Designing a minibinder against a bacterial DUF3168 protein

A leucine near the end of a helix offers a hydrophobic foothold on our target, a bacterial DUF3168 domain-containing protein. The helix also carries arginines and a tyrosine, and leads through a short loop into a strand. Every structure and outcome here is computed, so effects on binding are plausible estimates and not measurements.

Target sequence, possibly one domain of the protein: MPTTIIARLSAWLQQEAGGLGLREVRMDGREPAAHPAVVLRLVGSTGNAPLVEQELELRVLAAGARPAELLARLSELTAGIRARISYFCLQQPELRSIRWLETQYPRPAELAGGPVLAASVSRLAMTAIAASAGEVSA

Starting minibinder, 64 residues: MSFRDSPEFRDLFRDYSEAFERLARQGQDPFERVLDFARGQFGREEYREFAREFKRWYERYKRR

This is the structural model for those sequences.
Amino acid sequence: MPTTIIARLSAWLQQEAGGLGLREVRMDGREPAAHPAVVLRLVGSTGNAPLVEQELELRVLAAGARPAELLARLSELTAGIRARISYFCLQQPELRSIRWLETQYPRPAELAGGPVLAASVSRLAMTAIAASAGEVSA
Amino acid sequence: MSFRDSPEFRDLFRDYSEAFERLARQGQDPFERVLDFARGQFGREEYREFAREFKRWYERYKRR
């Protein structure tokens, strides 16, 4: 059902992680131990057949010493990751459309020892057509 | 400092062209699908610029 797209996306991003410059890709919103990292979280699912909308949260995290340079890098990394996710979604036949909602940049945090941790938080709405092969309500 | 020079434009244009070509090799014509997905990626002005450039690319592609 709808969660299989998100599981496929997570697995695909883990395979792509090195090419995207990522040290870690996590599902379920847990904090990564290595940076740069991505955290994916299923926010929710709405709608009724045949159109279901799923909303995914994408957190991109990076650490660095200089906040301005870090935020520029984070912005570029976020754009690249969003583009690769969009590329993946285009290839999923059950997806009708996608919509990137507003991206937020929470205030960076200082880590012990001096590096700064910055994040972007994006929401992606995915509209899917429910396929009912093998799942017939009869 | 135009939108066309931004990483957002360049990354997406490259990746959507690549996705288009993969789908076309499978026998699809995903032009409208690419535009629908791009509409969800950008604000109205950015989308119009992306769509113009992608349509130009698509017209060259079709001439093959």
């Amino acid at each position: 059902m709808p969660t299989t797209i998100i599981a496929r996306l997570s697995a695909w991003l883990q395979q792509e992680a090195g090419g995207l410059g990522l040290r870690e890709v996590r599902m379920d919103g847990r904090e990564p131990a290595a940076h740069p990292a991505v955290v994916l979280r299923l926010v929710g699912s709405t709608g009724n057949a045949p159109l279901v909308e799923q909303e995914l949260e994408l957190r991109v995290l990076a650490a660095g010493a200089r906040p301005a340079e870090l935020l520029a890098r984070l912005s570029e990394l976020t754009a690249g990751i969003r583009a690769r996710i969009s590329y993946f979604c285009l290839q999923q036949p059950e997806l009708r459309s996608i919509r990137w909602l507003e991206t937020q940049y929470p205030r960076p945090a200082e880590l012990a020892g001096g590096p700064v941790l910055a994040a972007s938080v994006s929401r992606l709405a995915m509209t899917a057509i429910a396929a009912s092969a093998g799942e017939v309500s009869a | 400092m135009s939108f066309r020079d931004s990483p957002e434009f360049r990354d997406l244009f490259r990746d959507y062209s690549e996705a288009f070509e993969r789908l076309a090799r499978q026998g699809q014509d995903p032009f409208e699908r690419v535009l629908d997905f791009a509409r969800g990626q950008f604000g109205r002005e950015e989308y119009r610029e992306f769509a113009r450039e992608f349509k130009r690319w698509y017209e060259r592609y079709k001439r093959r």

That leucine is the target's Leu90. The binder's first helix lies along the target helix, while its second reaches across Leu90 to the strand. Every replacement is in the binder, and each mutant is compared with the working design, the best so far.

1. What does D15Y, in the binder's first helix, do? Result: it is predicted to be tolerated, with no real change. Asp15 forms a salt bridge with the target's Arg84 and rests against Tyr87. Tyrosine trades the bridge for a hydrogen bond and adds contact with Ala83, so the charge seems dispensable. The working design keeps Asp15.

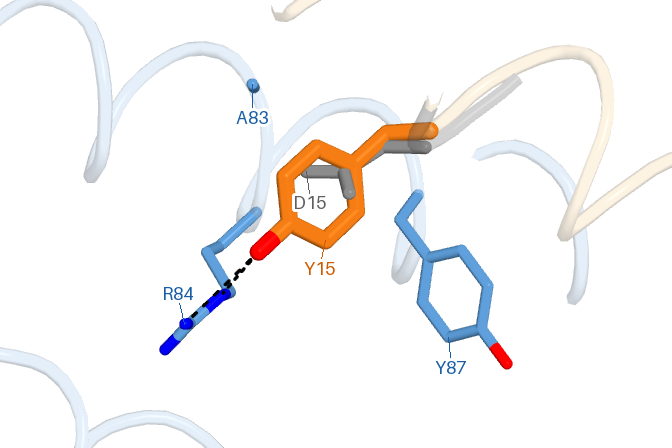
D15Y beside the target's Ala83, Arg84 and Tyr87, with the old side chain gray, the new one orange and target residues blue. Here and below, any dashes link polar atoms that lie close in one sampled model; only those that persist from model to model count as bonds in the text.

2. How does L23E, further along that helix, fare? Result: it is predicted to be severely damaging. Leu23 only grazes the target's Leu90, and the mutant has no reliable placement on the target. So light a contact hardly explains the loss, though a charge beside a hydrophobic patch may be costly.

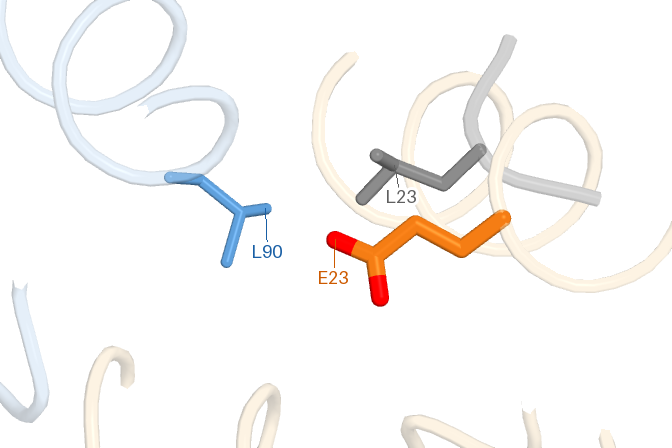
L23E near the target's Leu90.

3. What about F37I, in the second helix? Result: the replacement is predicted to be damaging. Phe37 spreads over the target's Cys89, Leu90, Leu95 and the strand from Arg96 to Ile98. The mutant's binding mode is uncertain, but a shorter, branched side chain probably cannot cover the same surface.

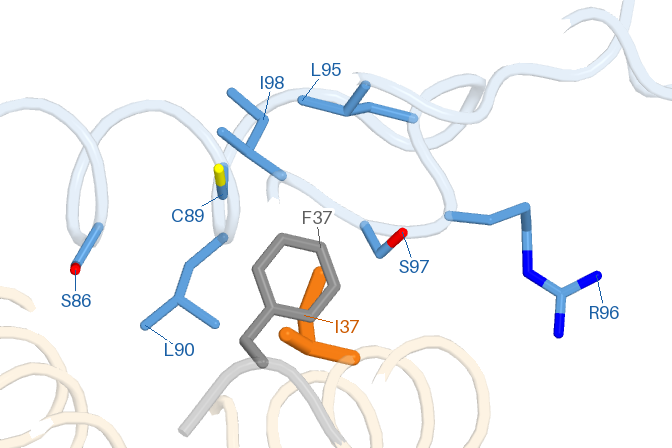
F37I among the target's Cys89, Leu90, Leu95 and Ile98.

4. What happens with D11H and Y16H together, in the first helix? Result: the pair is predicted to be damaging. Asp11 brushes the target's Ala79, Gly80 and Ala83, while Tyr16 lies against Ser86 and Leu90. No clear complex emerges. A smaller, more polar ring at 16 may pack less well, but either histidine could be responsible.

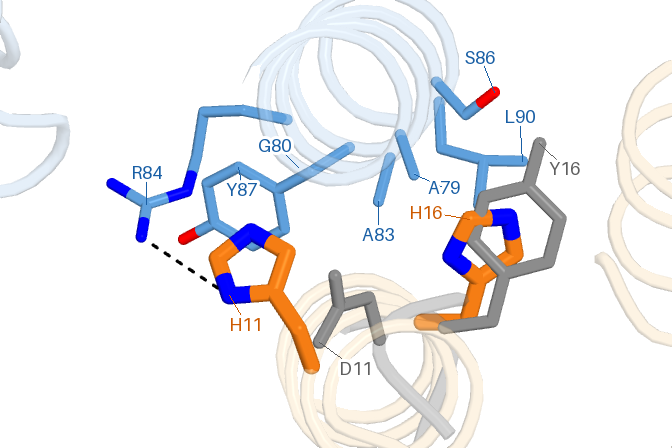
D11H and Y16H along the target's Ala79, Ala83, Ser86 and Leu90.

5. And L12I with Y16K, on the same helix? Result: this mutant is predicted to be damaging. Leu12 normally sits against the target's Ala83, and lysine puts a flexible, charged chain where Tyr16 meets Leu90. The new contacts are uncertain, and the replacements' effects cannot be separated.

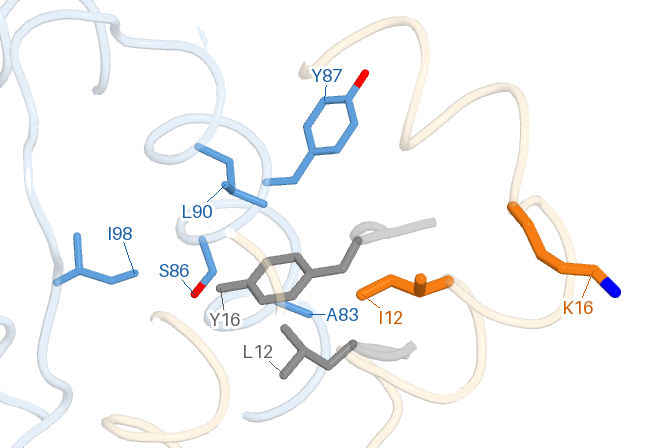
L12I and Y16K, overlaid on the earlier pose, near the target's Ala83, Ser86 and Leu90.

6. What does R33L do in the second helix? Result: it is predicted to be damaging. Arg33 hydrogen bonds to the target's backbone at Leu90, Gln92 and Leu95, where the helix turns into a loop. Leucine's side chain cannot donate hydrogen bonds, which likely explains why the mutant finds no dependable fit.

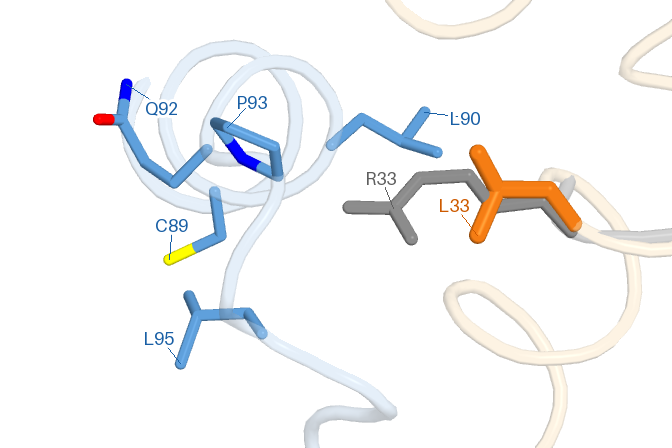
R33L, overlaid on the earlier pose, by the target's Leu90, Gln92 and Leu95.

7. How does F37M compare? Result: methionine is predicted to be damaging. It is longer and more flexible than isoleucine, yet the complex is again poorly defined. The target's surface between Leu90 and the strand appears to favor a broad, flat ring.

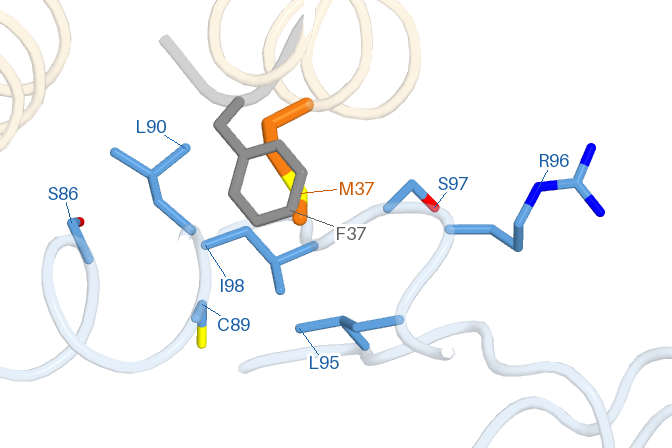
F37M facing the target's Cys89, Leu90, Leu95 and Ile98.

8. What comes of D5E, in a loop, plus E18A, in the first helix? Result: the combination is predicted to be advantageous. Neither residue at 5 holds a steady target contact. Glu18 gives up its salt bridge to the target's Arg84 and hydrogen bond to Tyr87, leaving an alanine that skims Ala83. The binder shifts: Asp15 switches from Arg84 to Arg82, and Tyr16 and Ala19 leave Leu90. These contacts do not readily explain the gain, and neither replacement is isolated. Both enter the working design.

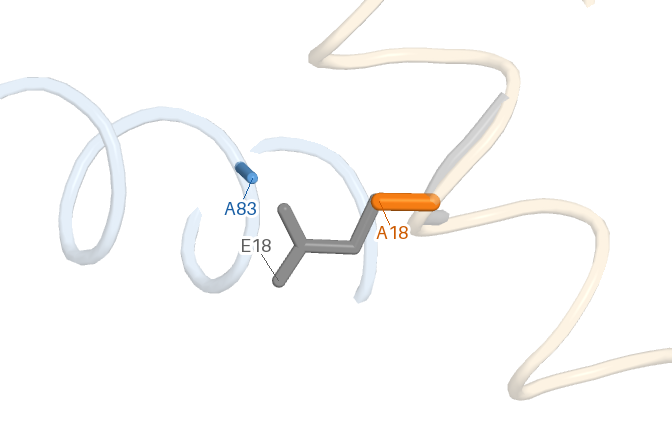
E18A near the target's Ala83, with the old binder overlaid on the new pose.

9. What is the effect of A19G, in the first helix? Result: on this working design, it is predicted to be damaging. Ala19 nestles against the target's Ser86 and Tyr87, whereas glycine makes only faint contact with Tyr87 and Leu90. In this pose, the methyl group seems to supply useful packing.

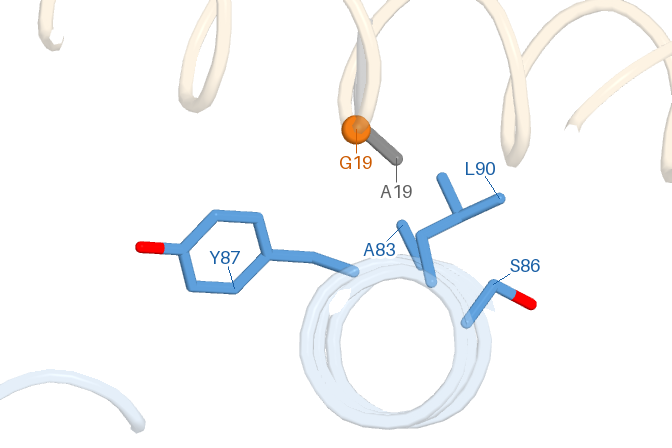
A19G beside the target's Ser86, Tyr87 and Leu90.

10. What about F37E? Result: it is predicted to be severely damaging. The ring covering the target's Cys89, Leu90 and Ile98 is gone, and no credible complex forms. Glutamate presumably combines lost packing with the cost of stripping water from a charge.

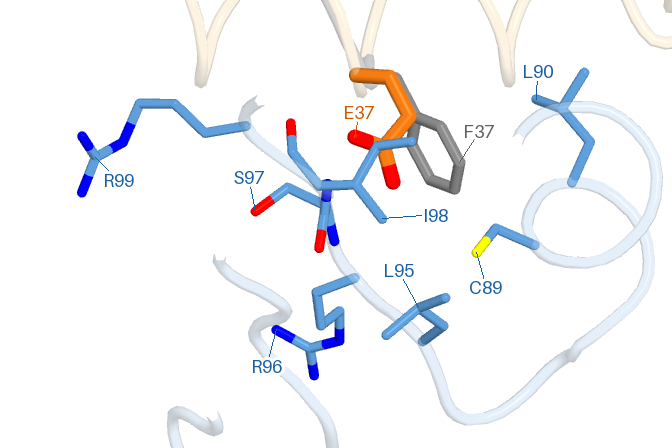
F37E, overlaid on the earlier pose, among the target's Cys89, Leu90, Arg96 and Ile98.

11. How do R22H and Q26R, late in the first helix, fare together? Result: they are predicted to be severely damaging. Arg22 leans on the target's Tyr87 and Arg84, despite sharing the latter's charge, and Gln26 hydrogen bonds to Tyr87. The mutant cannot be placed reliably. Disturbed contacts around Tyr87 may be the cause, through either replacement.

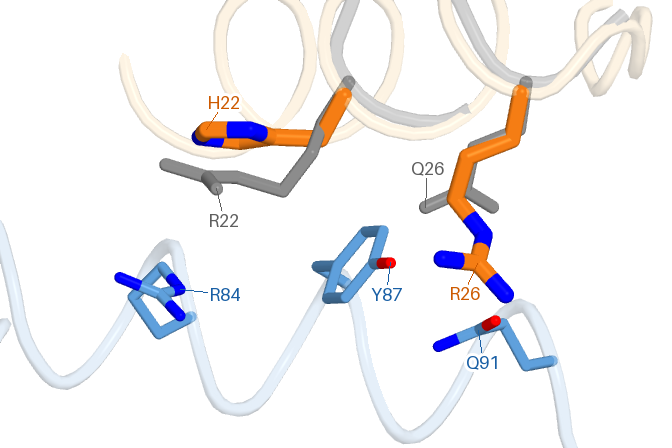
R22H and Q26R near the target's Arg84, Tyr87 and Gln91.

12. What does L23H do? Result: histidine is predicted to be severely damaging. In the working design, Leu23 now tucks against the target's Tyr87, Leu90 and Gln91. As with glutamate, the binding mode becomes unclear, suggesting that this position wants a nonpolar side chain.

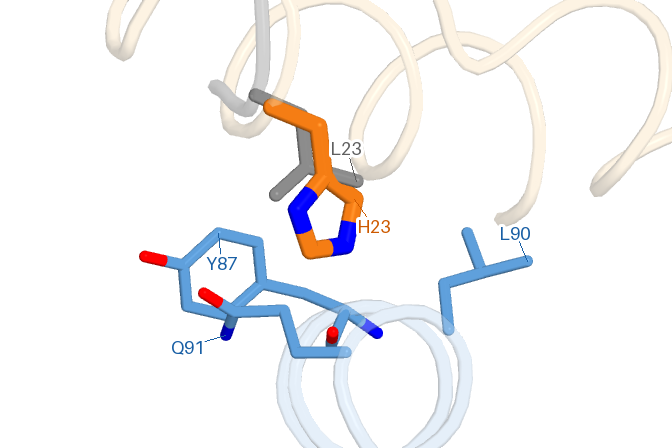
L23H, overlaid on the earlier pose, by the target's Tyr87, Leu90 and Gln91.

13. And Y16R by itself? Result: it is predicted to be severely damaging. Tyr16 now rests only on the target's Ser86, too little to explain why the mutant loses a defined position. The ring may also support the binder's own fold, consistent with the histidine and lysine mutants.

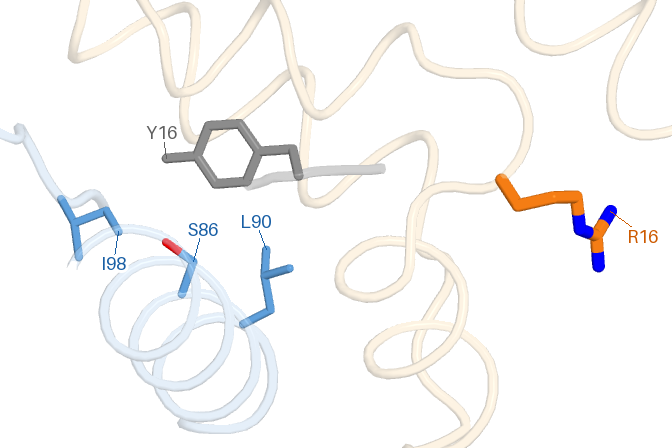
Y16R, overlaid on the earlier pose, near the target's Ser86, Leu90 and Ile98.

14. What happens with A19K and R33Q, one in each helix? Result: the pair is predicted to be severely damaging, and its contacts are uncertain. Lysine may crowd the target's Ser86 and Tyr87, where alanine fits, and glutamine may fall short of the backbone that Arg33 holds. Either could account for it.

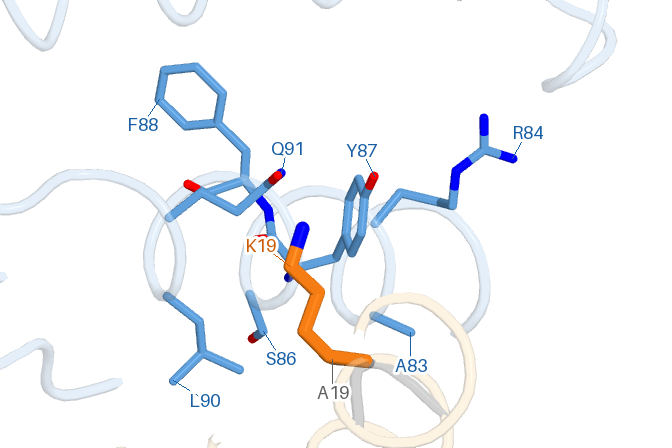
A19K, overlaid on the earlier pose, facing the target's Ser86, Tyr87 and Leu90.

15. How about D15F with R33V? Result: this mutant is predicted to be severely damaging, with no trustworthy placement. It removes Asp15's salt bridge to the target's Arg82 and Arg33's hydrogen bonds. Valine is the likelier cause, since R33L alone is damaging and an earlier pose accepts tyrosine at 15, but phenylalanine may contribute.

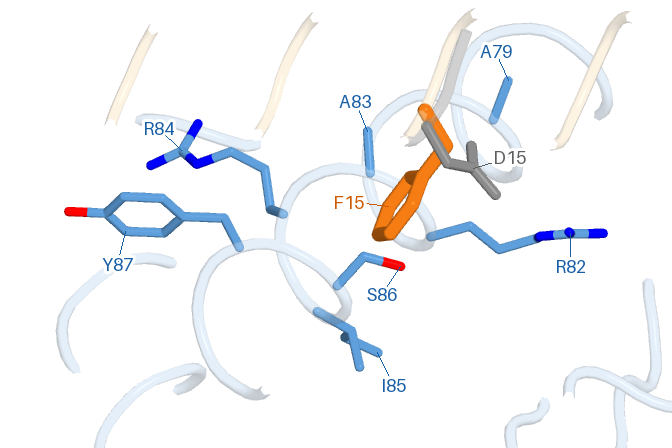
D15F, overlaid on the earlier pose, near the target's Arg82, Ala83 and Arg84.

16. What does D15A do alone? Result: it is predicted to be advantageous. The salt bridge to the target's Arg82 disappears, while contact with Ala83 remains. The binder shifts, bringing Ala18 onto Tyr87 and Ala19 onto Leu90, and Gly40 makes a backbone hydrogen bond with the target's Trp100. Binder Arg22 also leaves Tyr87 and the like-charged Arg84. A small, neutral side chain may let the helix seat better. Ala15 joins the working design.

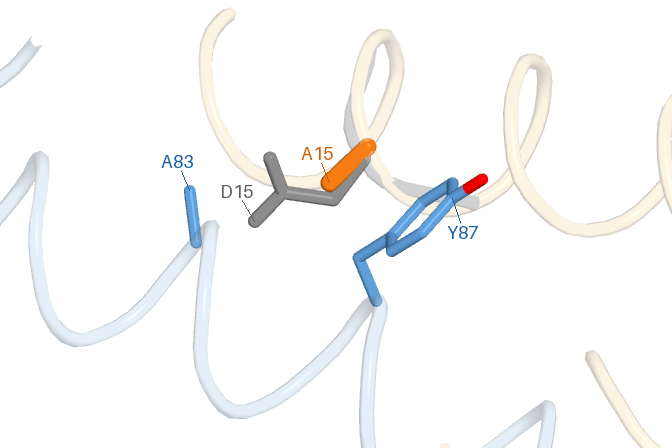
D15A by the target's Ala83 and Tyr87, with the old binder overlaid on the new pose.

17. How does A19G fare on this working design? Result: here it is predicted to be advantageous. Glycine loses alanine's packing on the target's Tyr87 and Leu90 but retains the backbone hydrogen bond to Gln91, and the binder's Leu12 gains contact with Arg82. That bond is absent in mutant 9's setting, so the methyl group's value probably depends on how the helix sits. Gly19 is carried forward.

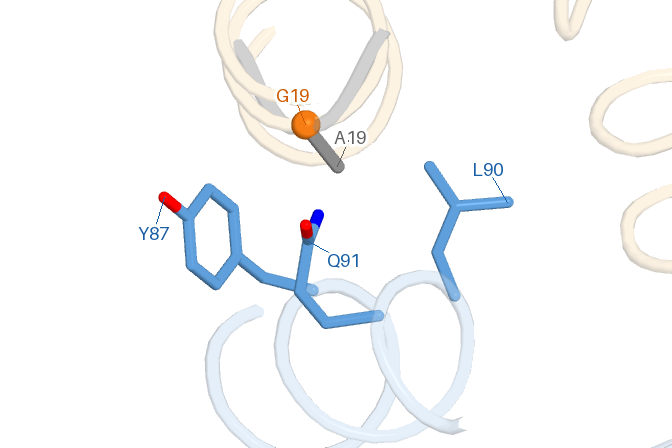
A19G beside the target's Tyr87, Leu90 and Gln91.

18. What about G19K? Result: it is predicted to be severely damaging. Gly19 lies close enough to hydrogen bond to the target's Gln91 through its backbone, and the mutant has no convincing fit. There is probably no room for a long, charged side chain, in line with mutant 14.

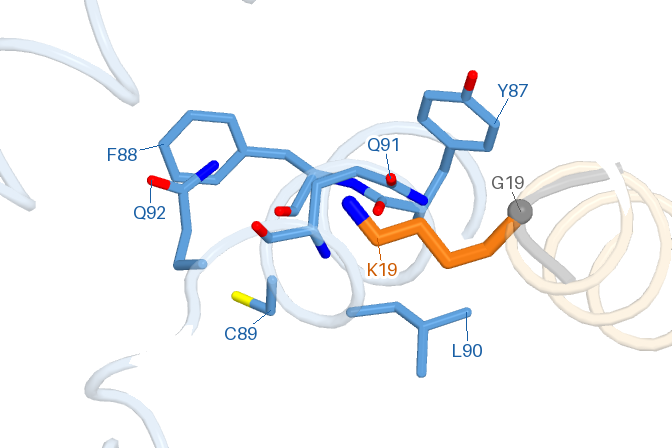
G19K, overlaid on the earlier pose, against the target's Tyr87, Leu90 and Gln91.

The best design overall is mutant 17, carrying D5E, D15A, E18A and A19G. It is predicted to be far better than the start, with a confidently modelled interface.

Final sequence: MSFRESPEFRDLFRAYSAGFERLARQGQDPFERVLDFARGQFGREEYREFAREFKRWYERYKRR

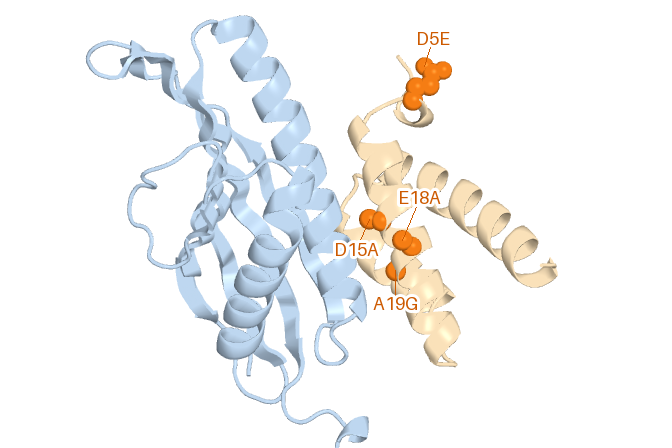
The final complex, with the target pale blue, the binder pale orange and the side chains changed from the start as orange spheres.

What does this target want? The predictions favor a nonpolar cover for its Leu90, supplied by the binder's Leu23, Val34 and Phe37, whose ring also reaches the strand. They favor arginine at 33 to hydrogen bond with the backbone at the target helix's end, and tyrosine at 16 against Ser86. In the final model, binder Glu8, Leu12 and Gln41 engage the target's Arg82, and Gly40 pairs with the backbone of Trp100, though none is tested alone.

Facing the target's Ala83, Tyr87 and Gln91, the predictions favor small residues: alanine at 15 and 18, and glycine at 19 once those alanines are in place. They argue against polar groups at 23, lysine at 19, and giving up the rings at 16 and 37 or the arginine at 33. Here, a close fit appears to matter more than salt bridges from positions 15 and 18.